Researcher: The target is bacterial phosphoribosylglycinamide formyltransferase, with this sequence: MSAVRRPARARPAAPAPRREASAGSAAILERLRAICLALPEAREKLSHGEPTWFAGGGKVFAMFDDHHHGARHVSVWLPAPPGAQSVLIANDPERFFRPPYLGHRGWVGVVLDGRPRWPFVAELVEQAYRLVAAPRLVARLDER

The starting nanobody is: EVQLVESGGGLVQAGGSLRLSCVASGITLSSRAIAWYRQPPGNERDWVATIQRRLNLFADSVKGRFTVSRDNAKNTLYLQMNSLEPEDTATYYCWDHHDEIWGQGTLVTVSS

Co-folded model of the target and the binder:
């Protein structure tokens, strides 16, 4: 909703100290990692203490968030095309949300704890990848 | 050089239909997320529709009246506008998310 950055929380630019990951959170991350790293030239780096996946040497297509300062859920944040954030949230507000910092740019948060529909999550991750990846990488994906 | 060129605008009476085209060069449309926006006279540019592979999204104000489709052989995106209302009067633009390139727009005027 906000066109501008909301008032600052305790440490909005750096990740808050994290709780030790649970066995369930670690399993969620491993499953998400497998989905992300299966994409052409996907690379993983830490960003503010959280795993983040890049399409080659280029743009981020997914960010893991495990209870980032005040959050109750494990999630992945994904870039999304115009209209997708609002449609997804309207259709399933329990699963989708507007993430902090990137939500104003149209990114969508996807709740992963509980019982996520992993084939659907994989589809969302692939669409996010296609949105930001260089044309040659998208072409390689289309050849699969 | 990425270029997007819209066409198909014109004057139409309320209740009528128009089909807009967005022809791309320098990119393959089927590999991109492309959106339609519109700018009513004296107003801000509003999102209308998005197409990305099999995903088609529409603003609530046009849902059920507008559809999108693509002809990959012609590298062209279409916006089919049915049951037009005077409030649909605007300059319509296509937009490529990846390179953030706008077309020059095509004017649609819906008379009452």
């Amino acid at each position: 909703m906000s066109a501008v950055r909301r008032p600052a929380r305790a440490r909005p630019a750096a990740p808050a100290p994290r709780r030790e990951a649970s066995a369930g959170s670690a399993a969620i991350l491993e499953r998400l990692r497998a989905i992300c790293l299966a994409l052409p030239e996907a690379r993983e780096k830490l960003s503010h203490g959280e795993p983040t996946w890049f399409a080659g040497g280029g743009k981020v297509f997914a960010m893991f968030d495990d209870h980032h300062h005040g959050a109750r859920h494990v999630s992945v944040w994904l870039p999304a095309p115009p209209g997708a954030q609002s449609v997804l949230i309207a259709n399933d507000p329990e699963r989708f949300f507007r993430p902090p910092y990137l939500g104003h740019r149209g990114w969508v948060g996807v709740v992963l704890d509980g019982r996520p529909r992993w084939p659907f999550v994989a589809e969302l991750v692939e669409q996010a990848y296609r949105l930001v990846a260089a044309p040659r990488l998208v072409a390689r994906l289309d050849e699969r | 050089e990425v270029q997007l060129v819209e066409s198909g605008g014109g004057l139409v009476q309320a209740g009528g239909s128009l089909r807009l085209s967005c022809v791309a060069s320098g990119i393959t449309l089927s590999s991109r997320a492309i959106a339609w926006y519109r700018q009513p006279p004296g107003n801000e540019r509003d999102w209308v529709a998005t197409i990305q592979r099999r995903l088609n999204l529409f603003a609530d104000s046009v849902k059920g009246r507008f559809t999108v489709s693509r002809d990959n052989a012609k590298n062209t995106l279409y916006l089919q506008m049915n049951s037009l209302e005077p409030e649909d009067t605007a300059t319509y633009y296509c937009w490529d998310h990846h390179d953030e390139i706008w077309g020059q727009g095509t004017l649609v005027t819906v008379s009452s």

Modeller: Every structure and effect discussed here is a prediction, and none rests on a binding measurement.

Researcher: Numbering sequentially along each chain, the first step combines R54Y in the nanobody's CDR2 with H97I and H98N in CDR3. What happens?

Modeller: Computed binding goes down sharply. In the starting design, His97 rests against the target's Leu131, while His98 touches Val132 and hydrogen-bonds to the Ala133 backbone. Arg54 has no stable partner. The variant cannot be placed reliably on the target, so its new contacts are unknown. Losing both histidines may unseat CDR3, but the three mutations cannot be separated.

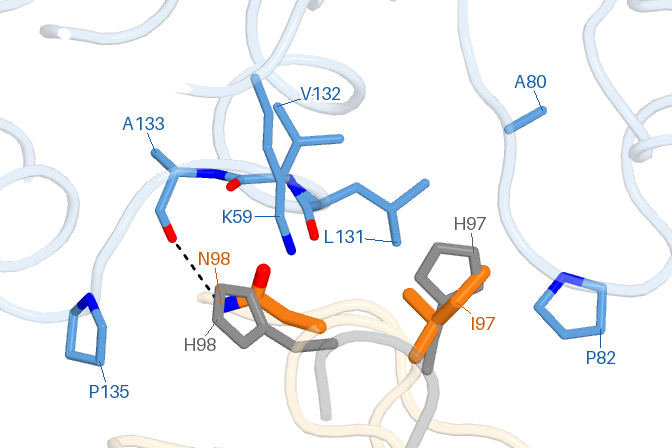
H97I and H98N, with old side chains in gray, new ones in orange and target residues, including Leu131, Val132 and Ala133, in blue. Each close-up shows one of several predicted models, with close polar atoms joined by dashes; only those that persist from model to model count as bonds in the text.

Researcher: What about A33Y in CDR1?

Modeller: It brings a large drop in computed binding. Ala33 only grazes the target's Pro81 and Leu131. Tyrosine presses against both, reaches Gln127 and Arg130, and hydrogen-bonds to the Gln127 backbone. However, the binder's Gln52 loses its hydrogen bonds to Gln127, and Thr50 loses touch with Pro81. The ring probably crowds out its neighbours, so its extra contacts come at a cost.

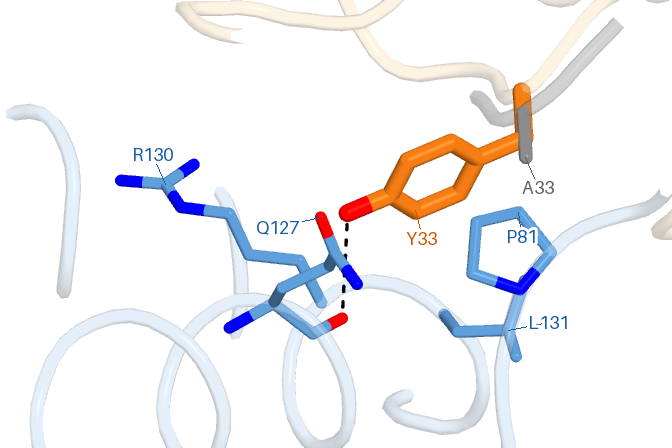
A33Y beside the target's Pro81, Gln127, Arg130 and Leu131.

Researcher: And R32K in CDR1, with L55Y and L57A in CDR2?

Modeller: Computed binding falls a long way. Arg32 and Leu55 merely brush the target, at Pro135 and Pro81 respectively, whereas Leu57 covers its Gly83, Ala84 and Val87. Alanine is probably too short to cover that nonpolar patch, though with three mutations and no dependable model of the complex, this is only a suspicion.

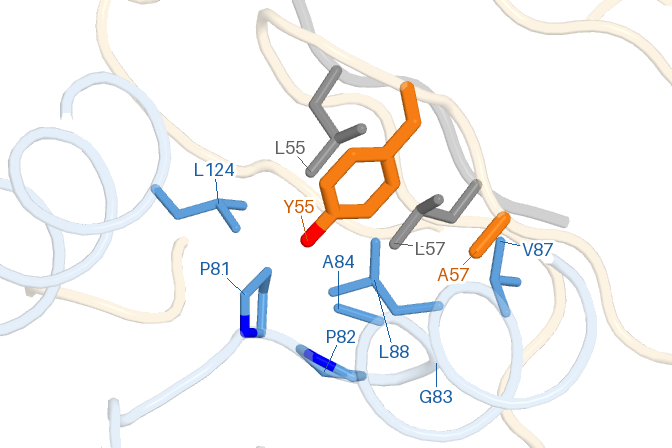
L55Y and L57A near the target's Pro81, Gly83, Ala84 and Val87.

Researcher: How do T50H, R53N and L57V fare, all in CDR2?

Modeller: They send computed binding far down. Thr50 normally sits against the target's Pro81 and Pro82 and hydrogen-bonds to the Pro82 backbone. Arg53 lies along the target's Arg130 and forms a salt bridge with Asp142. The step enlarges the first, removes the charge of the second and shortens Leu57. No clear binding mode emerges to show which matters most.

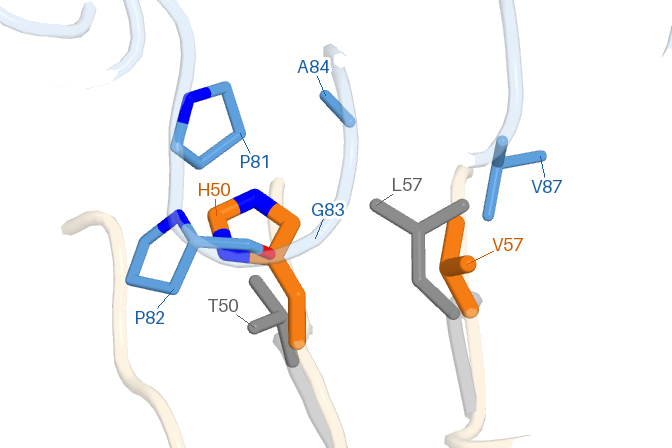
T50H and L57V, overlaid on the earlier design's pose, near the target's Pro81, Pro82 and Val87.

Researcher: What does H97Y do in CDR3?

Modeller: Computed binding goes up, and this becomes the working design. Tyr97 keeps the histidine's contact with the target's Leu131 and adds Pro81. Next door, the binder's His98 gains a hydrogen bond from its own backbone to Lys59 and another to the Val132 backbone, although Gln52 gives up one bond to Gln127. The larger ring plausibly fits these nonpolar side chains better and helps settle the loop.

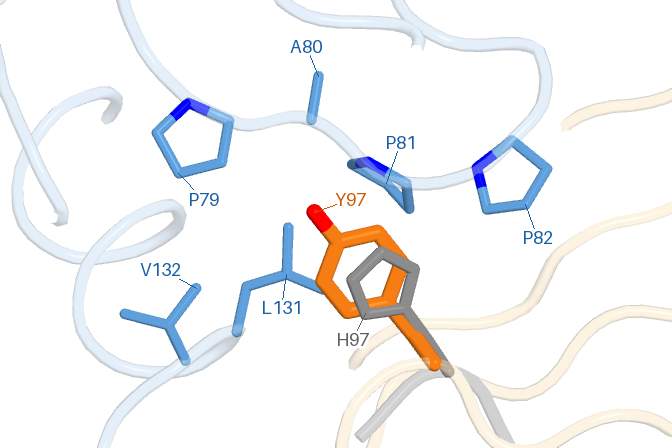
H97Y among the target's Pro81, Pro82 and Leu131.

Researcher: On that background, what comes of T50W and L55Y in CDR2, plus H98F in CDR3?

Modeller: A steep fall in computed binding, with no trustworthy placement of the nanobody. Tryptophan puts a double ring where little Thr50 meets the target's Pro82, and phenylalanine has none of His98's side-chain capacity for hydrogen bonding. Leu55 has little contact to lose. Crowding at position 50 is a reasonable guess, but this step does not isolate it.

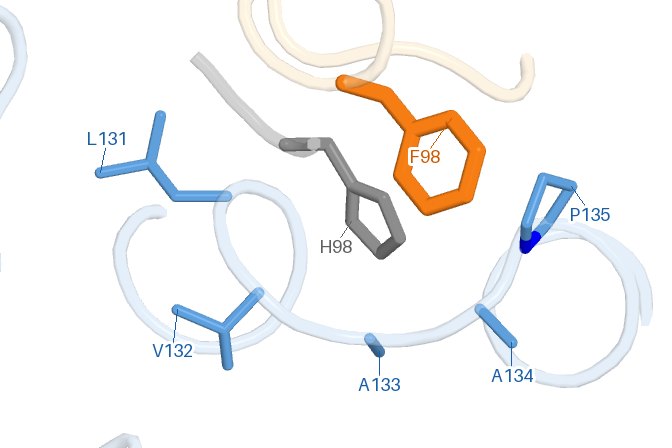
H98F beside the target's Val132, Ala133 and Pro135.

Researcher: Suppose we combine Q52F and F58Y in CDR2 with E100D in CDR3.

Modeller: Then computed binding goes up, and all three join H97Y in the working design. Gln52 offered a hydrogen bond to the target's Gln127 backbone, while Phe52 nestles among Pro81, Gln127, Arg130 and Leu131. The binder's Arg53 gains a hydrogen bond to Gln127 and loses its salt bridge to Asp142, and Tyr97 no longer reaches Pro81. Positions 58 and 100 make no lasting contact before or after. Burying an aromatic ring is therefore the likeliest explanation, although Q52F is never tested alone.

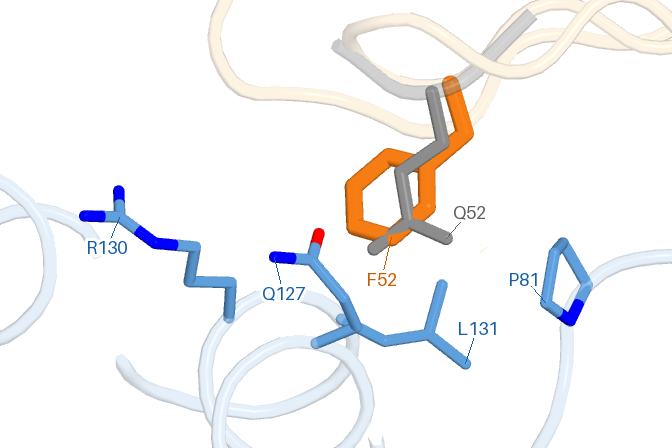
Q52F with the target's Pro81, Gln127, Arg130 and Leu131.

Researcher: Does L55F in CDR2 change anything?

Modeller: Computed binding stays about level. Leu55 has no consistent contact in the working design, and phenylalanine reaches the target's Gln127. Touching one polar side chain apparently adds little, and the mutation is not kept.

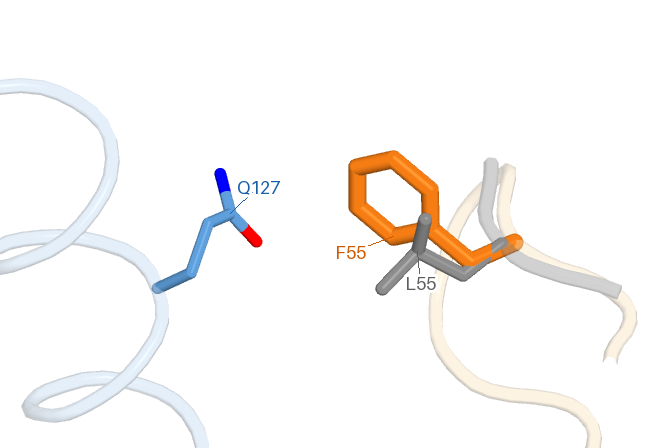
L55F next to the target's Gln127.

Researcher: How about S31D in CDR1, with T50V and R53E in CDR2?

Modeller: Here computed binding drops heavily. Ser31 only skims the target's Arg130 and Val138. Valine resembles Thr50 in shape but lacks its hydroxyl, the likely donor to the Pro82 backbone. Glutamate reverses the charge of Arg53, which lies against Gln127 and Arg130. Two new acids might suit the target's Arg130, but its Asp142 is also nearby. The predicted complex is too uncertain to assign blame.

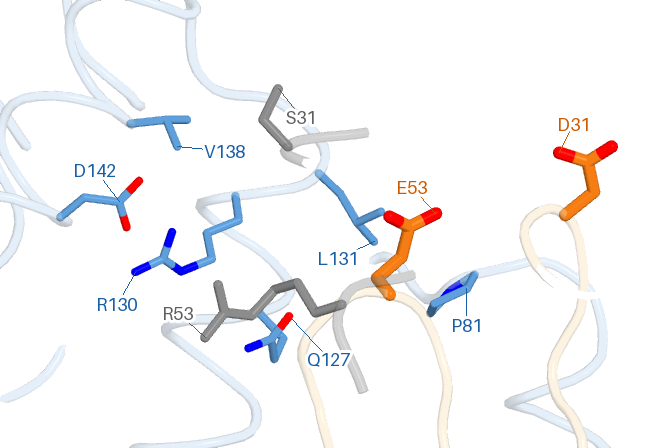
S31D and R53E near the target's Arg130, Val138 and Asp142.

Researcher: And R53D by itself?

Modeller: Computed binding goes down. Asp53 still hydrogen-bonds to the target's Gln127 and removes the closeness of two positive charges, but it does not lie along Gln127 and Arg130 as arginine does. The nanobody shifts: Phe52 leaves Gln127, Leu57 leaves Val87 and His98 trades Val132 for Leu131, while Tyr97 picks up Pro82. Arginine's long side chain seems worth more than the repulsion costs.

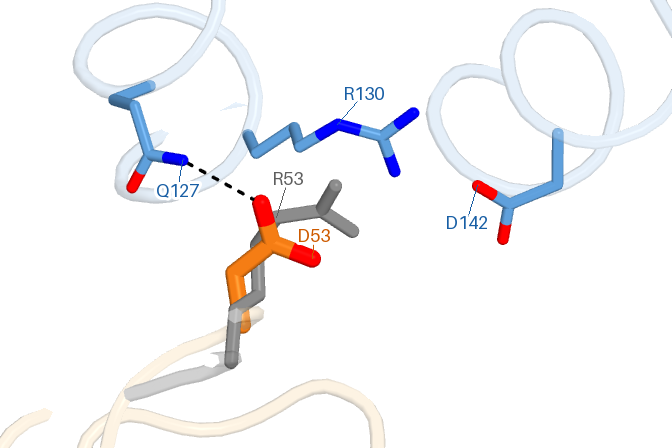
R53D with the target's Gln127, Arg130 and Asp142.

Researcher: What follows from L55F and L57Y in CDR2, together with D99N in CDR3?

Modeller: There is no real change in computed binding, so the working design stands. Phe55 meets the target's Glu123, Leu124 and Gln127. Tyr57 keeps Ala84 and Val87, swaps Gly83 for Pro81 and hydrogen-bonds to Gln127. Position 99 stays out of contact. As the nanobody shifts, Arg53 exchanges its Gln127 hydrogen bond for the Asp142 salt bridge, and His98 loses its hold on Ala133 and its nonpolar contact with Val132. Gains and losses appear to cancel.

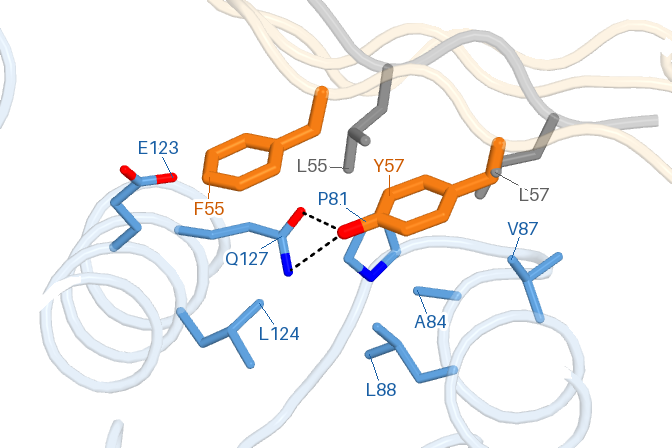
L55F and L57Y near the target's Ala84, Val87, Glu123, Leu124 and Gln127.

Researcher: What is the effect of R53G?

Modeller: It takes computed binding down. Glycine keeps none of Arg53's contacts with the target's Gln127 and Arg130. The nanobody moves again, with His98 sliding from Val132 and Ala133 toward Leu131. Since an acidic and a neutral replacement both fall short, the common cause is probably the loss of a long side chain that braces the binder.

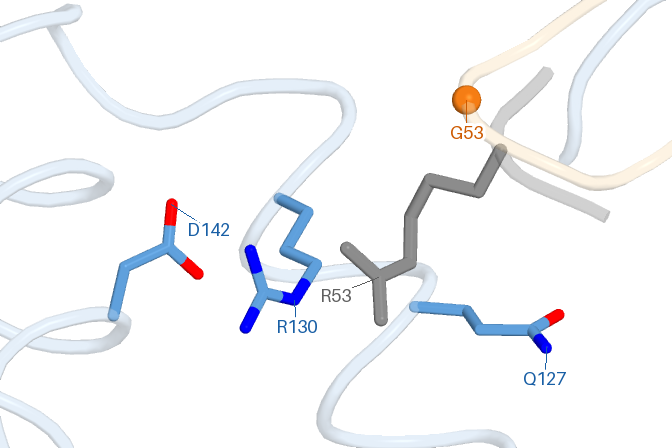
R53G near the target's Gln127, Arg130 and Asp142.

Researcher: And H98M, back in CDR3?

Modeller: Computed binding holds roughly steady, and histidine stays. Met98 retains the hydrogen bond from its backbone to the target's Lys59, but loses the histidine's contacts with Val132 and Ala133. The binder's Phe52 also lets go of Gln127. The contacts do not explain why this costs so little, but histidine seems dispensable here.

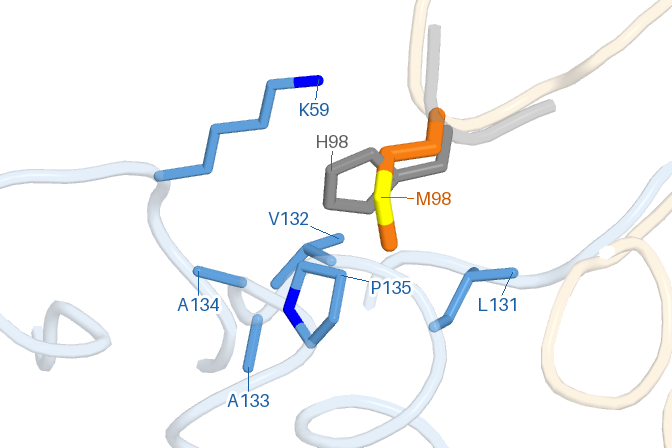
H98M beside the target's Lys59, Val132 and Ala133.

Researcher: Where do T50A and R53S in CDR2, with W95F in CDR3, leave us?

Modeller: With computed binding far lower and no settled arrangement of the two proteins. Thr50 and Trp95 both rest against the target's Pro82, and both get smaller, while serine lacks Arg53's reach along Gln127 and Arg130. The cradle around Pro82 may loosen, though the individual effects are unknown.

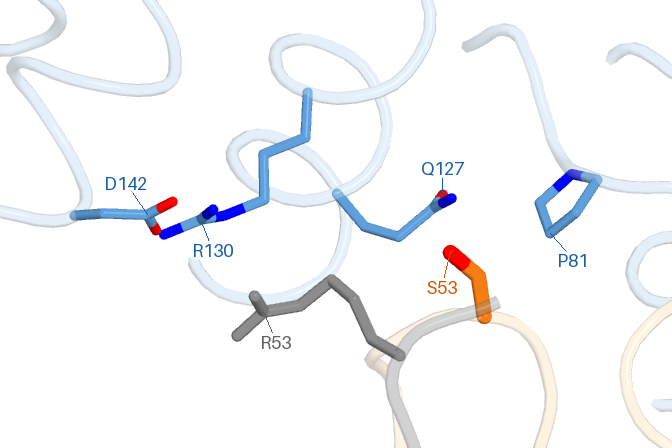
R53S near the target's Gln127, Arg130 and Asp142.

Researcher: What does T50Y do alone?

Modeller: Down goes computed binding, by a wide margin. Thr50 both touches the target's Pro82 and hydrogen-bonds to its backbone, and with tyrosine there the nanobody finds no convincing position. This single mutation shows that position 50 is sensitive in its own right. The ring is probably too large, but variants carrying valine or alanine also fare badly, alongside other mutations, so a precisely placed hydroxyl may matter too.

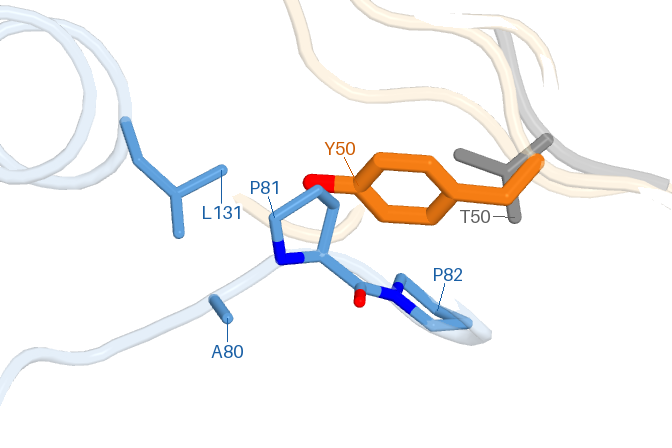
T50Y, overlaid on the earlier design's pose, by the target's Ala80, Pro81 and Pro82.

Researcher: How does CDR2 respond to F52M, R53G and L57F?

Modeller: Computed binding goes down. Met52 keeps the target's Pro81, Gln127 and Leu131 but misses Arg130, and Gly53 hardly reaches Gln127. Phe57 adds Leu88 to the patch that leucine covered. The nanobody shifts, Thr50 leans on Pro81 instead of Pro82, and His98 no longer rests on Val132. R53G alone already lowers computed binding, so the other two are not necessarily harmful.

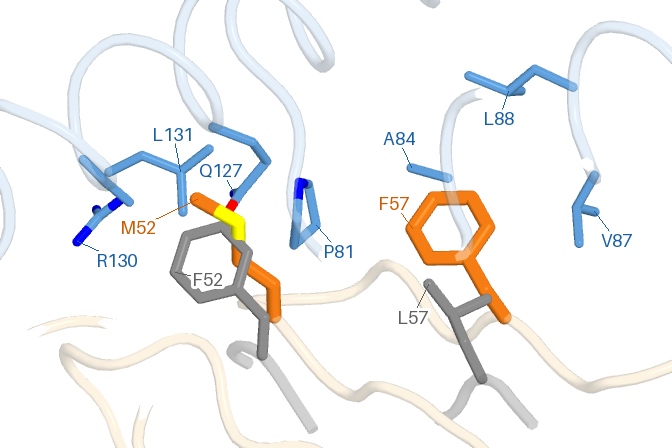
F52M and L57F among the target's Pro81, Val87, Leu88, Gln127 and Leu131.

Researcher: What about T50V and F52W in CDR2, with H98K in CDR3?

Modeller: The drop in computed binding is large, and the complex cannot be modelled with any certainty. Valine removes Thr50's hydroxyl beside the target's Pro82, tryptophan may overfill Phe52's space between Pro81 and Leu131, and lysine puts a positive charge in place of His98, near the target's Lys59. Any of these could contribute.

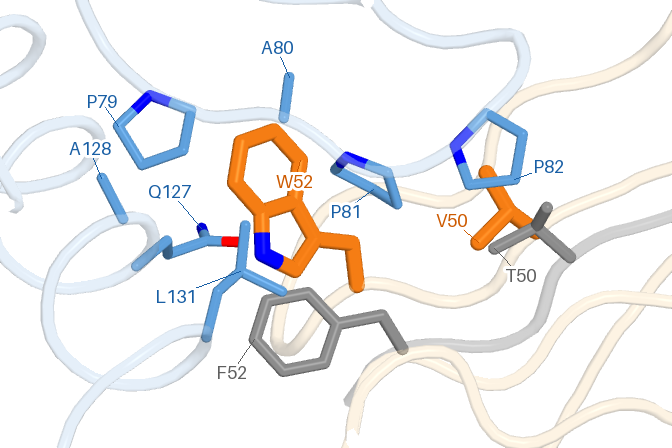
T50V and F52W near the target's Pro81, Pro82, Gln127 and Leu131.

Researcher: Which design comes out best overall?

Modeller: The one carrying Q52F, F58Y, H97Y and E100D. Its computed binding is up from the start, and its interface is predicted with confidence. The sequence is: EVQLVESGGGLVQAGGSLRLSCVASGITLSSRAIAWYRQPPGNERDWVATIFRRLNLYADSVKGRFTVSRDNAKNTLYLQMNSLEPEDTATYYCWDYHDDIWGQGTLVTVSS

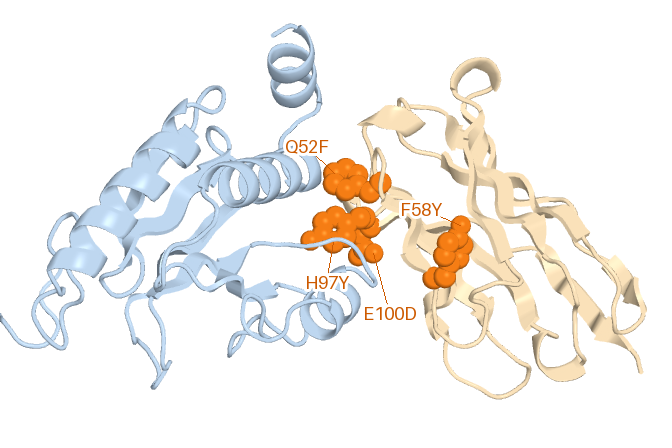
The final complex, with the target in pale blue, the binder in pale orange and the mutated side chains as orange spheres.

Researcher: So what does this target want from a binder?

Modeller: The predictions favor a close fit around the target's Pro82, supplied by the binder's Ala35, Trp47, Thr50 and Trp95, with threonine hydrogen-bonding to the backbone. They favor aromatic rings against the target's Leu131: tyrosine at 97 and, less directly supported, phenylalanine at 52. Position 53 does best with arginine stretched along Gln127 and Arg130, despite the like charge. Position 57 appears to suit a sizeable hydrophobic side chain over Ala84 and Val87. Position 98 reaches the target's Lys59 through its backbone and accepts histidine or methionine.

The predictions argue against replacing Thr50, shortening Arg53 or putting a bulky ring at 33, and extra contacts from position 55 bring no clear gain in computed binding.